# Editing a nanobody against a high-potential iron-sulfur protein

The surface this nanobody covered on its target, a high-potential iron-sulfur protein from Betaproteobacteria, consisted of a short, largely nonpolar helix and neighbouring loops bearing both hydrophobic and polar side chains. Structures and binding changes alike were computed, not measured, and each outcome reflects how a structure prediction model rated the interface.

Target sequence: MTSRREFIQIVPLAGAALFTGRSAMAAPVDEKDPQAVALGYVADAAKADKAKYKQFVAGSHCGNCALFQGKPTDATGNCPLFAGKQVNNKGWCSAWAKKA

Starting nanobody: QVQLVESGGGLVQAGGSLRLSCAASGSTLRHIPEGWYRQAPGKQRELVAVISGHGDTGYADSVEGRSTISSDNAKNTVYLQLSSLKPEDTAVYYCNAMYLDLSRGGTLYSYWGQGTQVTVSS

Modelled complex:
């Protein structure tokens, strides 16, 4: 399974029409969402605006953030700052805090 | 204890303006965003505007261009200026503040006010 930013076209056979549409999954945070804009959220920490957010810590991302509500290896997880949506494990925002 | 008190709501004619205030008392630890939300009858609560500790702002599409969120840190107050009001802006407006306590492994505290009614008549 490829899990980056691309969705998977997974159907090897006639079931191809069923690649997507898992209705139980929470939507990912859109970087243009008002909360994401205010917090400087990016789906890839490498794209964080380090000139604007001088508090950026090298190596920081959602997966090692104190607020991340998934396993460290999960590709996405809940964050209480983005209720009802999933943040990328490799993402970042200005509210990042080191996990104890 | 942190308490949030909203004010500035009321009845206003369509096309009018209001300035909502959210005064915080108690803790002054502001490490993460503060925001305004609204809930109209029979609707889910929705984000209106948010401001970060760095002063960055975000707006819902429904109020973009018609609202301004700002803060006065000396008064521990966040403001929401609404203009060009429409009947569909009628709702209870709530402020929200979140504080991150790093001393306990990054515990997030979230506080809500009791709300202030905004009613826009045609």
């Amino acid at each position: 399974m490829t899990s980056r930013r691309e969705f998977i076209q997974i159907v090897p056979l006639a079931g191809a029409a069923l690649f997507t549409g898992r209705s139980a999954m929470a939507a990912p945070v859109d970087e243009k969402d008002p909360q994401a804009v205010a917090l400087g959220y990016v789906a890839d920490a490498a794209k964080a605006d380090k000139a604007k957010y001088k508090q950026f810590v090298a190596g920081s991302h959602c997966g090692n953030c104190a607020l991340f509500q998934g396993k460290p290896t999960d590709a996405t997880g809940n964050c209480p700052l983005f209720a009802g949506k999933q943040v990328n494990n490799k993402g970042w925002c200005s509210a990042w805090a080191k996990k104890a | 204890q942190v308490q949030l008190v909203e004010s500035g709501g009321g009845l206003v004619q369509a096309g009018g303006s209001l300035r909502l205030s959210c005064a915080a008392s108690g803790s002054t630890l502001r490490h993460i965003p503060e925001g305004w939300y609204r809930q109209a009858p029979g609707k889910q609560r929705e984000l209106v505007a948010v401001i970060s500790g760095h002063g960055d702002t975000g707006y819902a599409d429904s109020v973009e261009g018609r609202s301004t969120i700002s803060s006065d840190n000396a008064k521990n107050t966040v403001y929401l200026q609404l203009s060009s009001l429409k009947p569909e802006d009628t709702a209870v407006y709530y402020c929200n503040a979140m504080y991150l306590d790093l001393s306990r492994g990054g515990t997030l505290y979230s506080y809500w006010g009791q709300g202030t009614q905004v009613t826009v008549s045609s």

Numbering runs sequentially along each chain, without an antibody scheme. Each mutant was compared with the current lead, the best design up to that point, and every edit was to the nanobody.

## D56→N/G58→N

Predicted binding was weaker for D56→N/G58→N, which could not be placed reliably on the target. In CDR2, D56 had formed a salt bridge with target K52 and a hydrogen bond with target Y53. Asparagine lacks the charge for that bridge, and it may also have crowded position 58, beside target P34.

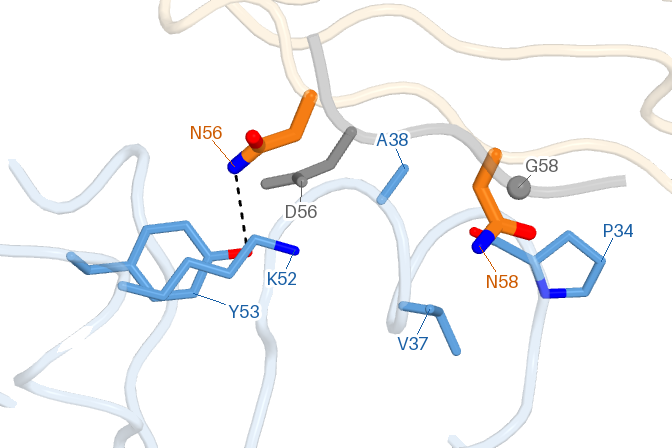
D56→N/G58→N near target P34, A38, K52 and Y53, with old side chains gray, new ones orange and target residues blue. Dashes in these pictures mark polar contacts in a single prediction; the text counts only contacts that most of the models share.

## P33→W/S52→I

The P33→W/S52→I mutant was expected to be a weaker binder. P33 in CDR1 had rested on target L39, while S52 in CDR2 grazed target A38. Both replacements added bulk beside the helix, but without a dependable pose, crowding remained a guess.

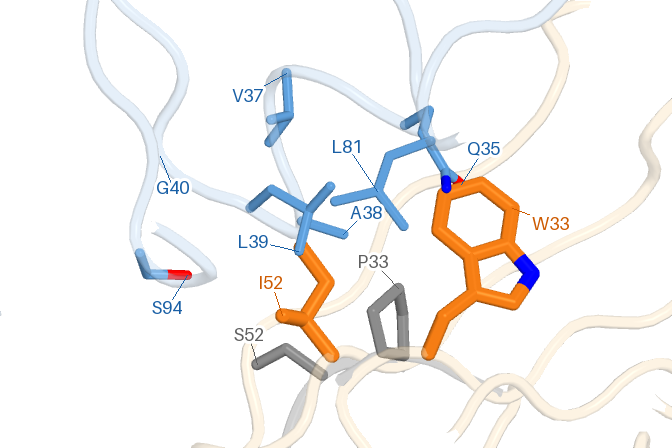
P33→W/S52→I near target A38, L39 and L81.

## L102→F/G105→L

With L102→F/G105→L in CDR3, predicted binding weakened and the docking was uncertain. L102 had only brushed target A97, and G105 had no lasting contact, so the contacts offered little explanation.

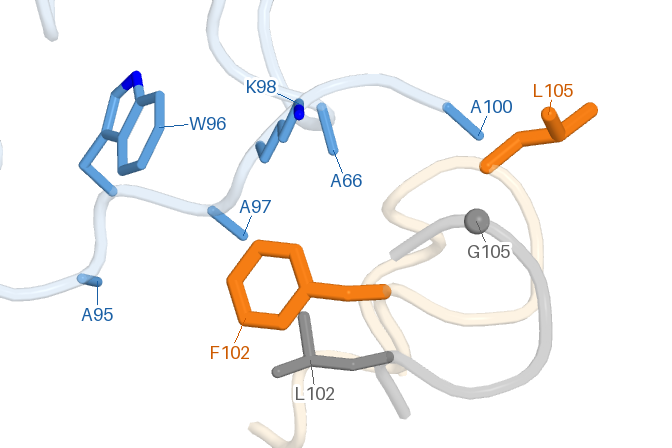
L102→F/G105→L near target A66, W96 and A97.

## V50→N/D56→F/M98→V

V50→N/D56→F/M98→V gave weaker predicted binding and no trustworthy pose. The edits made V50 polar where it had packed on target Q35 and A38, removed the charge facing target K52, and shortened M98 near target P80 and L81. Any of these could have contributed.

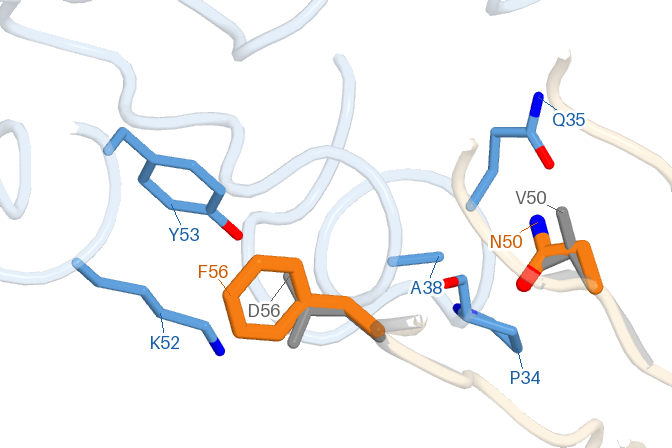
V50→N/D56→F near target Q35, A38, K52 and Y53.

## V50→T/L100→A/L102→A

The V50→T/L100→A/L102→A mutant was predicted to bind more weakly, with its placement unresolved. L100 had packed against target L67, which alanine would struggle to reach. Together the edits reduced the nonpolar surface on offer, a plausible cost against this hydrophobic patch.

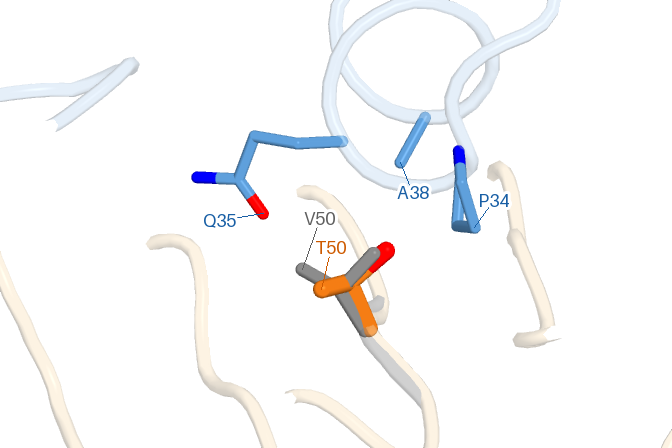
V50→T near target P34, Q35 and A38.

## S52→Y/D56→N

For S52→Y/D56→N, predicted binding was weaker and no convincing pose emerged. The charge paired with target K52 was again removed, this time alongside a large ring introduced near target A38.

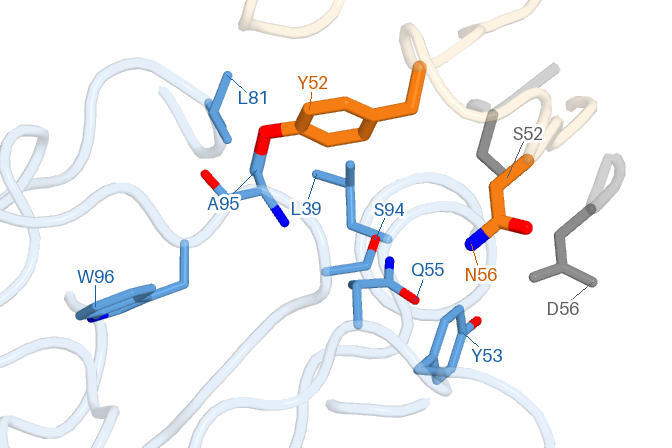
S52→Y/D56→N near target L39, Y53 and Q55.

## S52→D/Y59→F/L108→K

S52→D/Y59→F/L108→K was expected to bind more weakly, and its position on the target was unclear. S52 and Y59 had made only glancing contacts, but L108 in CDR3 had packed on target P80. Lysine probably suited that nonpolar ring poorly, though its effect was not isolated.

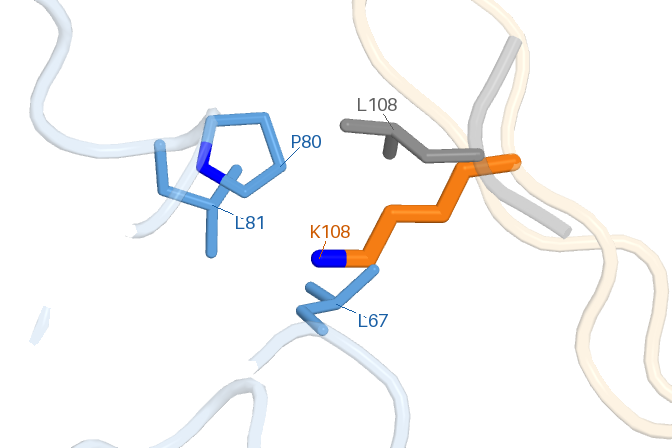
L108→K near target L67, P80 and L81.

## P33→F/G106→I

P33→F/G106→I made predicted binding much stronger, and this mutant became the current lead. F33 kept the packing on target L39. In CDR3, where glycine had merely skimmed target L67, I106 packed on target I10 and A66. Nanobody R30 also gained a hydrogen bond to the backbone of target S94, and framework L47 reached target Q35. Added hydrophobic contact may have helped seat the nanobody.

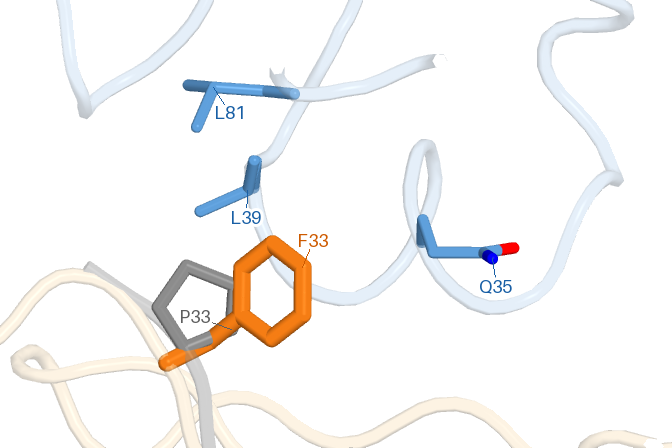
P33→F near target Q35, L39 and L81.

## V50→M/S110→D/Y111→F

Predicted binding weakened with V50→M/S110→D/Y111→F. Valine had packed on target P34 and Q35, whereas methionine kept only Q35. In CDR3, position 110 lost its backbone hydrogen bond to target E6, and position 111 its packing on target R5, so the cost could have arisen in either region.

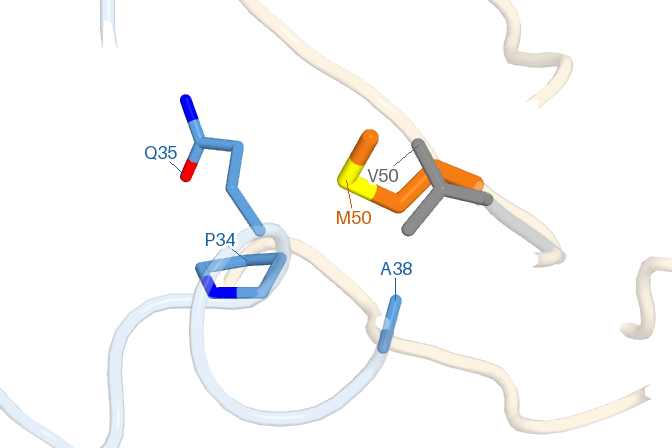
V50→M near target P34, Q35 and A38.

## Y59→F/Y109→D

The Y59→F/Y109→D mutant was expected to be a weaker binder. Position 59 still just grazed target P34. Y109 in CDR3 had hydrogen-bonded to target R5 and packed on R5 and F7, and the small, charged aspartate kept none of this, making it the likelier cause. The pose shifted, and nanobody R30 lost its hydrogen bond.

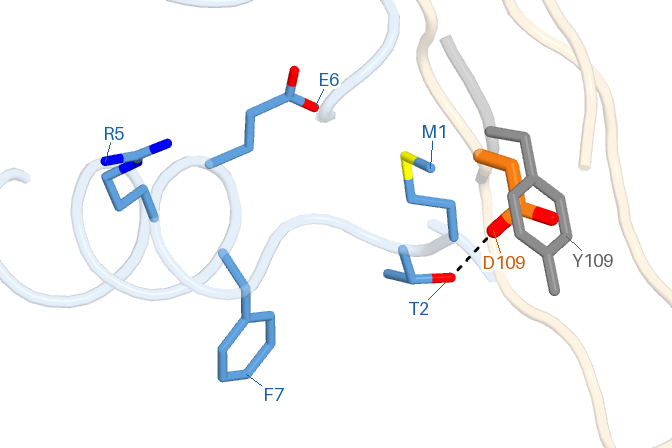
Y109→D near target R5, E6 and F7.

## T57→W/S110→H

T57→W/S110→H lowered predicted binding. Despite its size, tryptophan at CDR2 position 57 touched target V37 and A38 as lightly as threonine had. H110 lost the backbone hydrogen bond to target E6, while nanobody F33 gained packing on target A38. These changes did not clearly explain the decline.

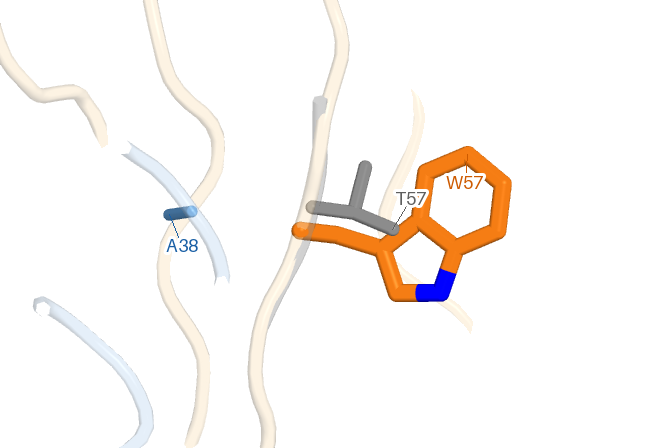
T57→W near target A38.

## I106→G/T107→H

With I106→G/T107→H, predicted binding was about the same, and the current lead stayed. Position 106 gave up its packing on target I10 and A66, and position 107 its packing on target F7. This suggested that the earlier large gain did not depend on isoleucine at 106.

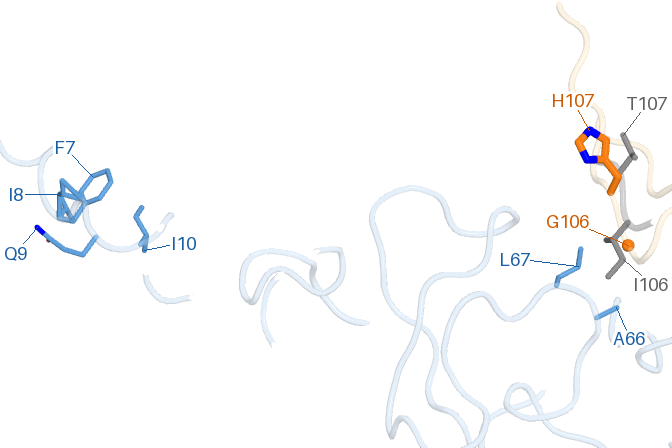
I106→G/T107→H near target F7, I10 and A66.

## F33→I/H54→D

Predicted binding was stronger for F33→I/H54→D, which became the current lead. I33 packed on target Q35 as well as L39, although nanobody L47 lost its contact with Q35. In CDR2, D54 hydrogen-bonded to target Q55, which histidine had only brushed in the preceding lead. A branched side chain fitting the helix and a carboxylate accepting a bond from glutamine could each have helped.

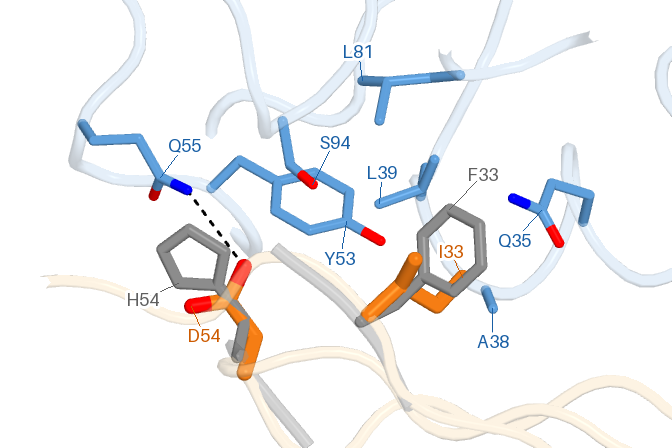
F33→I/H54→D near target Q35, L39 and Q55.

## V50→M/T107→V

V50→M/T107→V was expected to be a much weaker binder. M50 packed on target Q35 instead of P34, and V107 lost threonine's packing on target F7 and Q9. The pose moved, separating nanobody I33 from target Q35, Y109 from F7, and Q114 from M1. Both mutants carrying M50 had lost its P34 contact, hinting that compact valine fitted better.

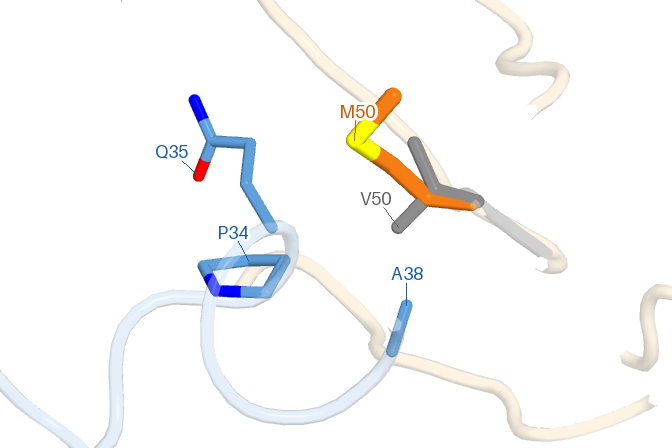
V50→M near target P34, Q35 and A38.

## G58→S/S110→N

G58→S/S110→N left predicted binding essentially unchanged and was not kept. S58 hydrogen-bonded to the backbone of target P34 and packed on P34 and V37. In a shifted pose, nanobody Y37 gained a hydrogen bond to target Q35, and M98 packed on target L81. Meanwhile, nanobody positions 109, 110 and 114 lost their contacts with the target's N-terminal segment, perhaps cancelling the gains.

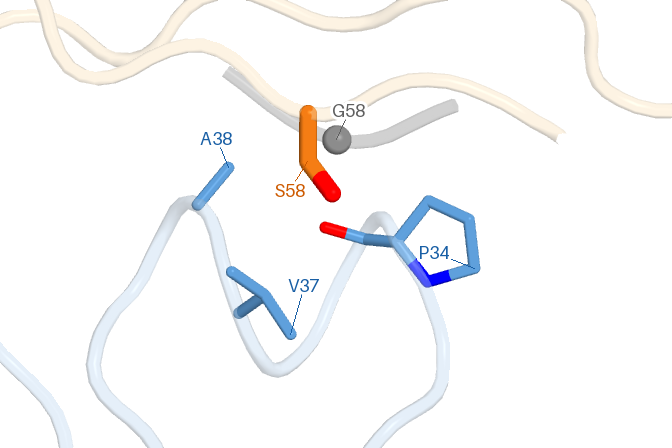
G58→S near target P34, V37 and A38.

## D56→L/S110→R

The D56→L/S110→R mutant had weaker predicted binding. L56 packed on target A38, K52 and Y53 but could form neither of aspartate's polar bonds. R110 kept the backbone hydrogen bond to target E6 and added a salt bridge with it, while nanobody I106 and W112 gained packing on target I10 and R4. These additions apparently could not replace the polar contacts at 56.

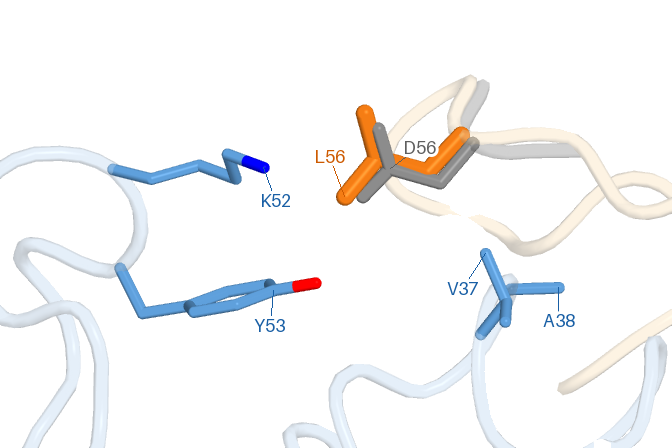
D56→L near target A38, K52 and Y53.

## G53→A/I106→A/S110→D

G53→A/I106→A/S110→D was expected to be a stronger binder and became the current lead. CDR2 position 53 still had no lasting target contact, and A106 packed on target A66 as isoleucine had. The pose shifted, bringing nanobody L102 onto target A97, while D110, Y109 and Q114 let go of target E6, F7 and M1. The smaller residue at 106 may have let CDR3 settle differently, but no edit could be credited alone.

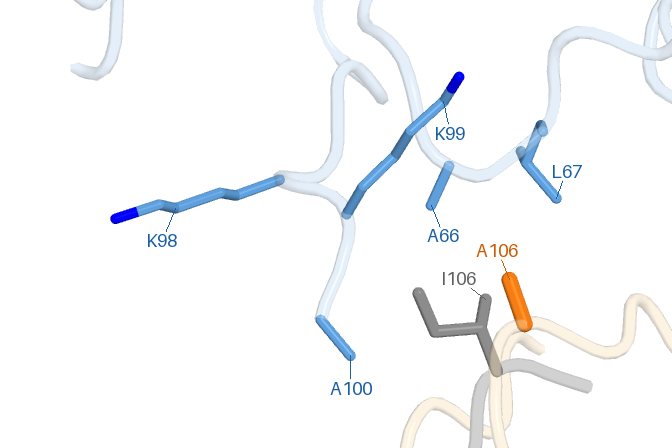
I106→A near target A66, L67 and K98.

## R30→Y/D56→E

Predicted binding held about level with R30→Y/D56→E, so the current lead remained. Y30 lost arginine's faint contacts with target S94, A95 and W96. E56 kept the salt bridge to target K52 but not the hydrogen bond to Y53, suggesting that the charge mattered more than that bond.

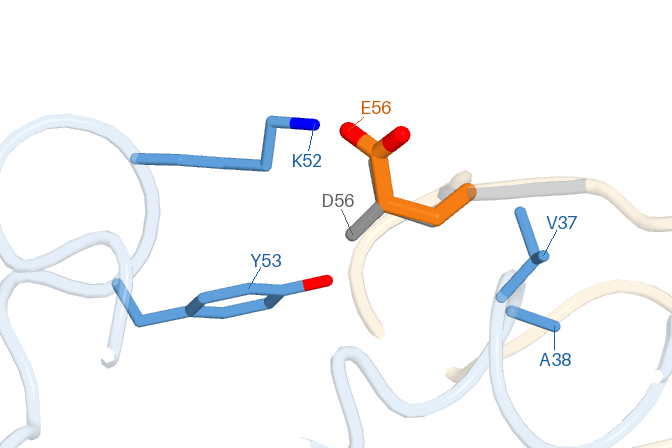
D56→E near target A38, K52 and Y53.

## I33→W/Y59→W

For I33→W/Y59→W, predicted binding was weaker. W33 kept its packing on target Q35 and L39 and reached L81, while W59 stayed in slight contact with target P34. The pose shifted, adding contacts from nanobody R30, I32 and Y37 to target A95, L39 and Q35, respectively. The gained contacts did not account for the decline, though the bulky rings may have disturbed the fit.

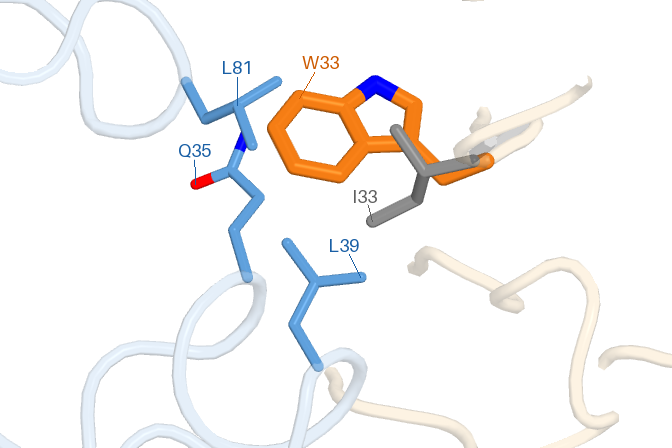
I33→W near target Q35, L39 and L81.

## What this target wants from a binder

The best design differed from the start by P33→I/G53→A/H54→D/G106→A/S110→D. Its predicted binding was much stronger, and its interface was modelled with confidence.

Final nanobody: QVQLVESGGGLVQAGGSLRLSCAASGSTLRHIIEGWYRQAPGKQRELVAVISADGDTGYADSVEGRSTISSDNAKNTVYLQLSSLKPEDTAVYYCNAMYLDLSRGATLYDYWGQGTQVTVSS

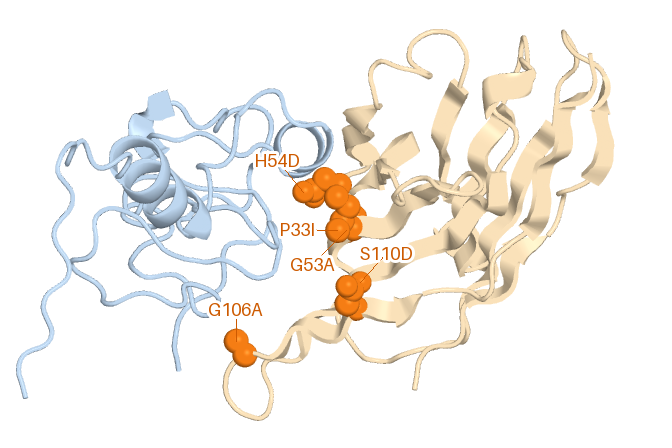
The final complex, with the target pale blue, the nanobody pale orange and side chains that differ from the start as orange spheres.

The predictions favored moderately sized hydrophobic side chains on the target helix, with nanobody I33 on Q35 and L39, and L47 and V50 on P34. The target loops were also met by nonpolar residues: nanobody I32, M98 and L108 around L81, L100 on L67, L102 on A97, and A106 on A66, where alanine sufficed.

In CDR2, they favored short polar side chains. Nanobody S52 bonded to the backbone of target A38, D54 bonded to target Q55, and an acid at 56 paired with target K52.

Since edits always came in groups, the warnings are inferences. The predictions argued against a neutral residue at 56, tryptophan at 33, replacing V50 or S52, and shrinking or charging the CDR3 leucines. Contacts with the target's N-terminal segment appeared dispensable in the final pose. Overall, the predictions favored a close hydrophobic fit around the helix and loops, with a negative charge facing target K52.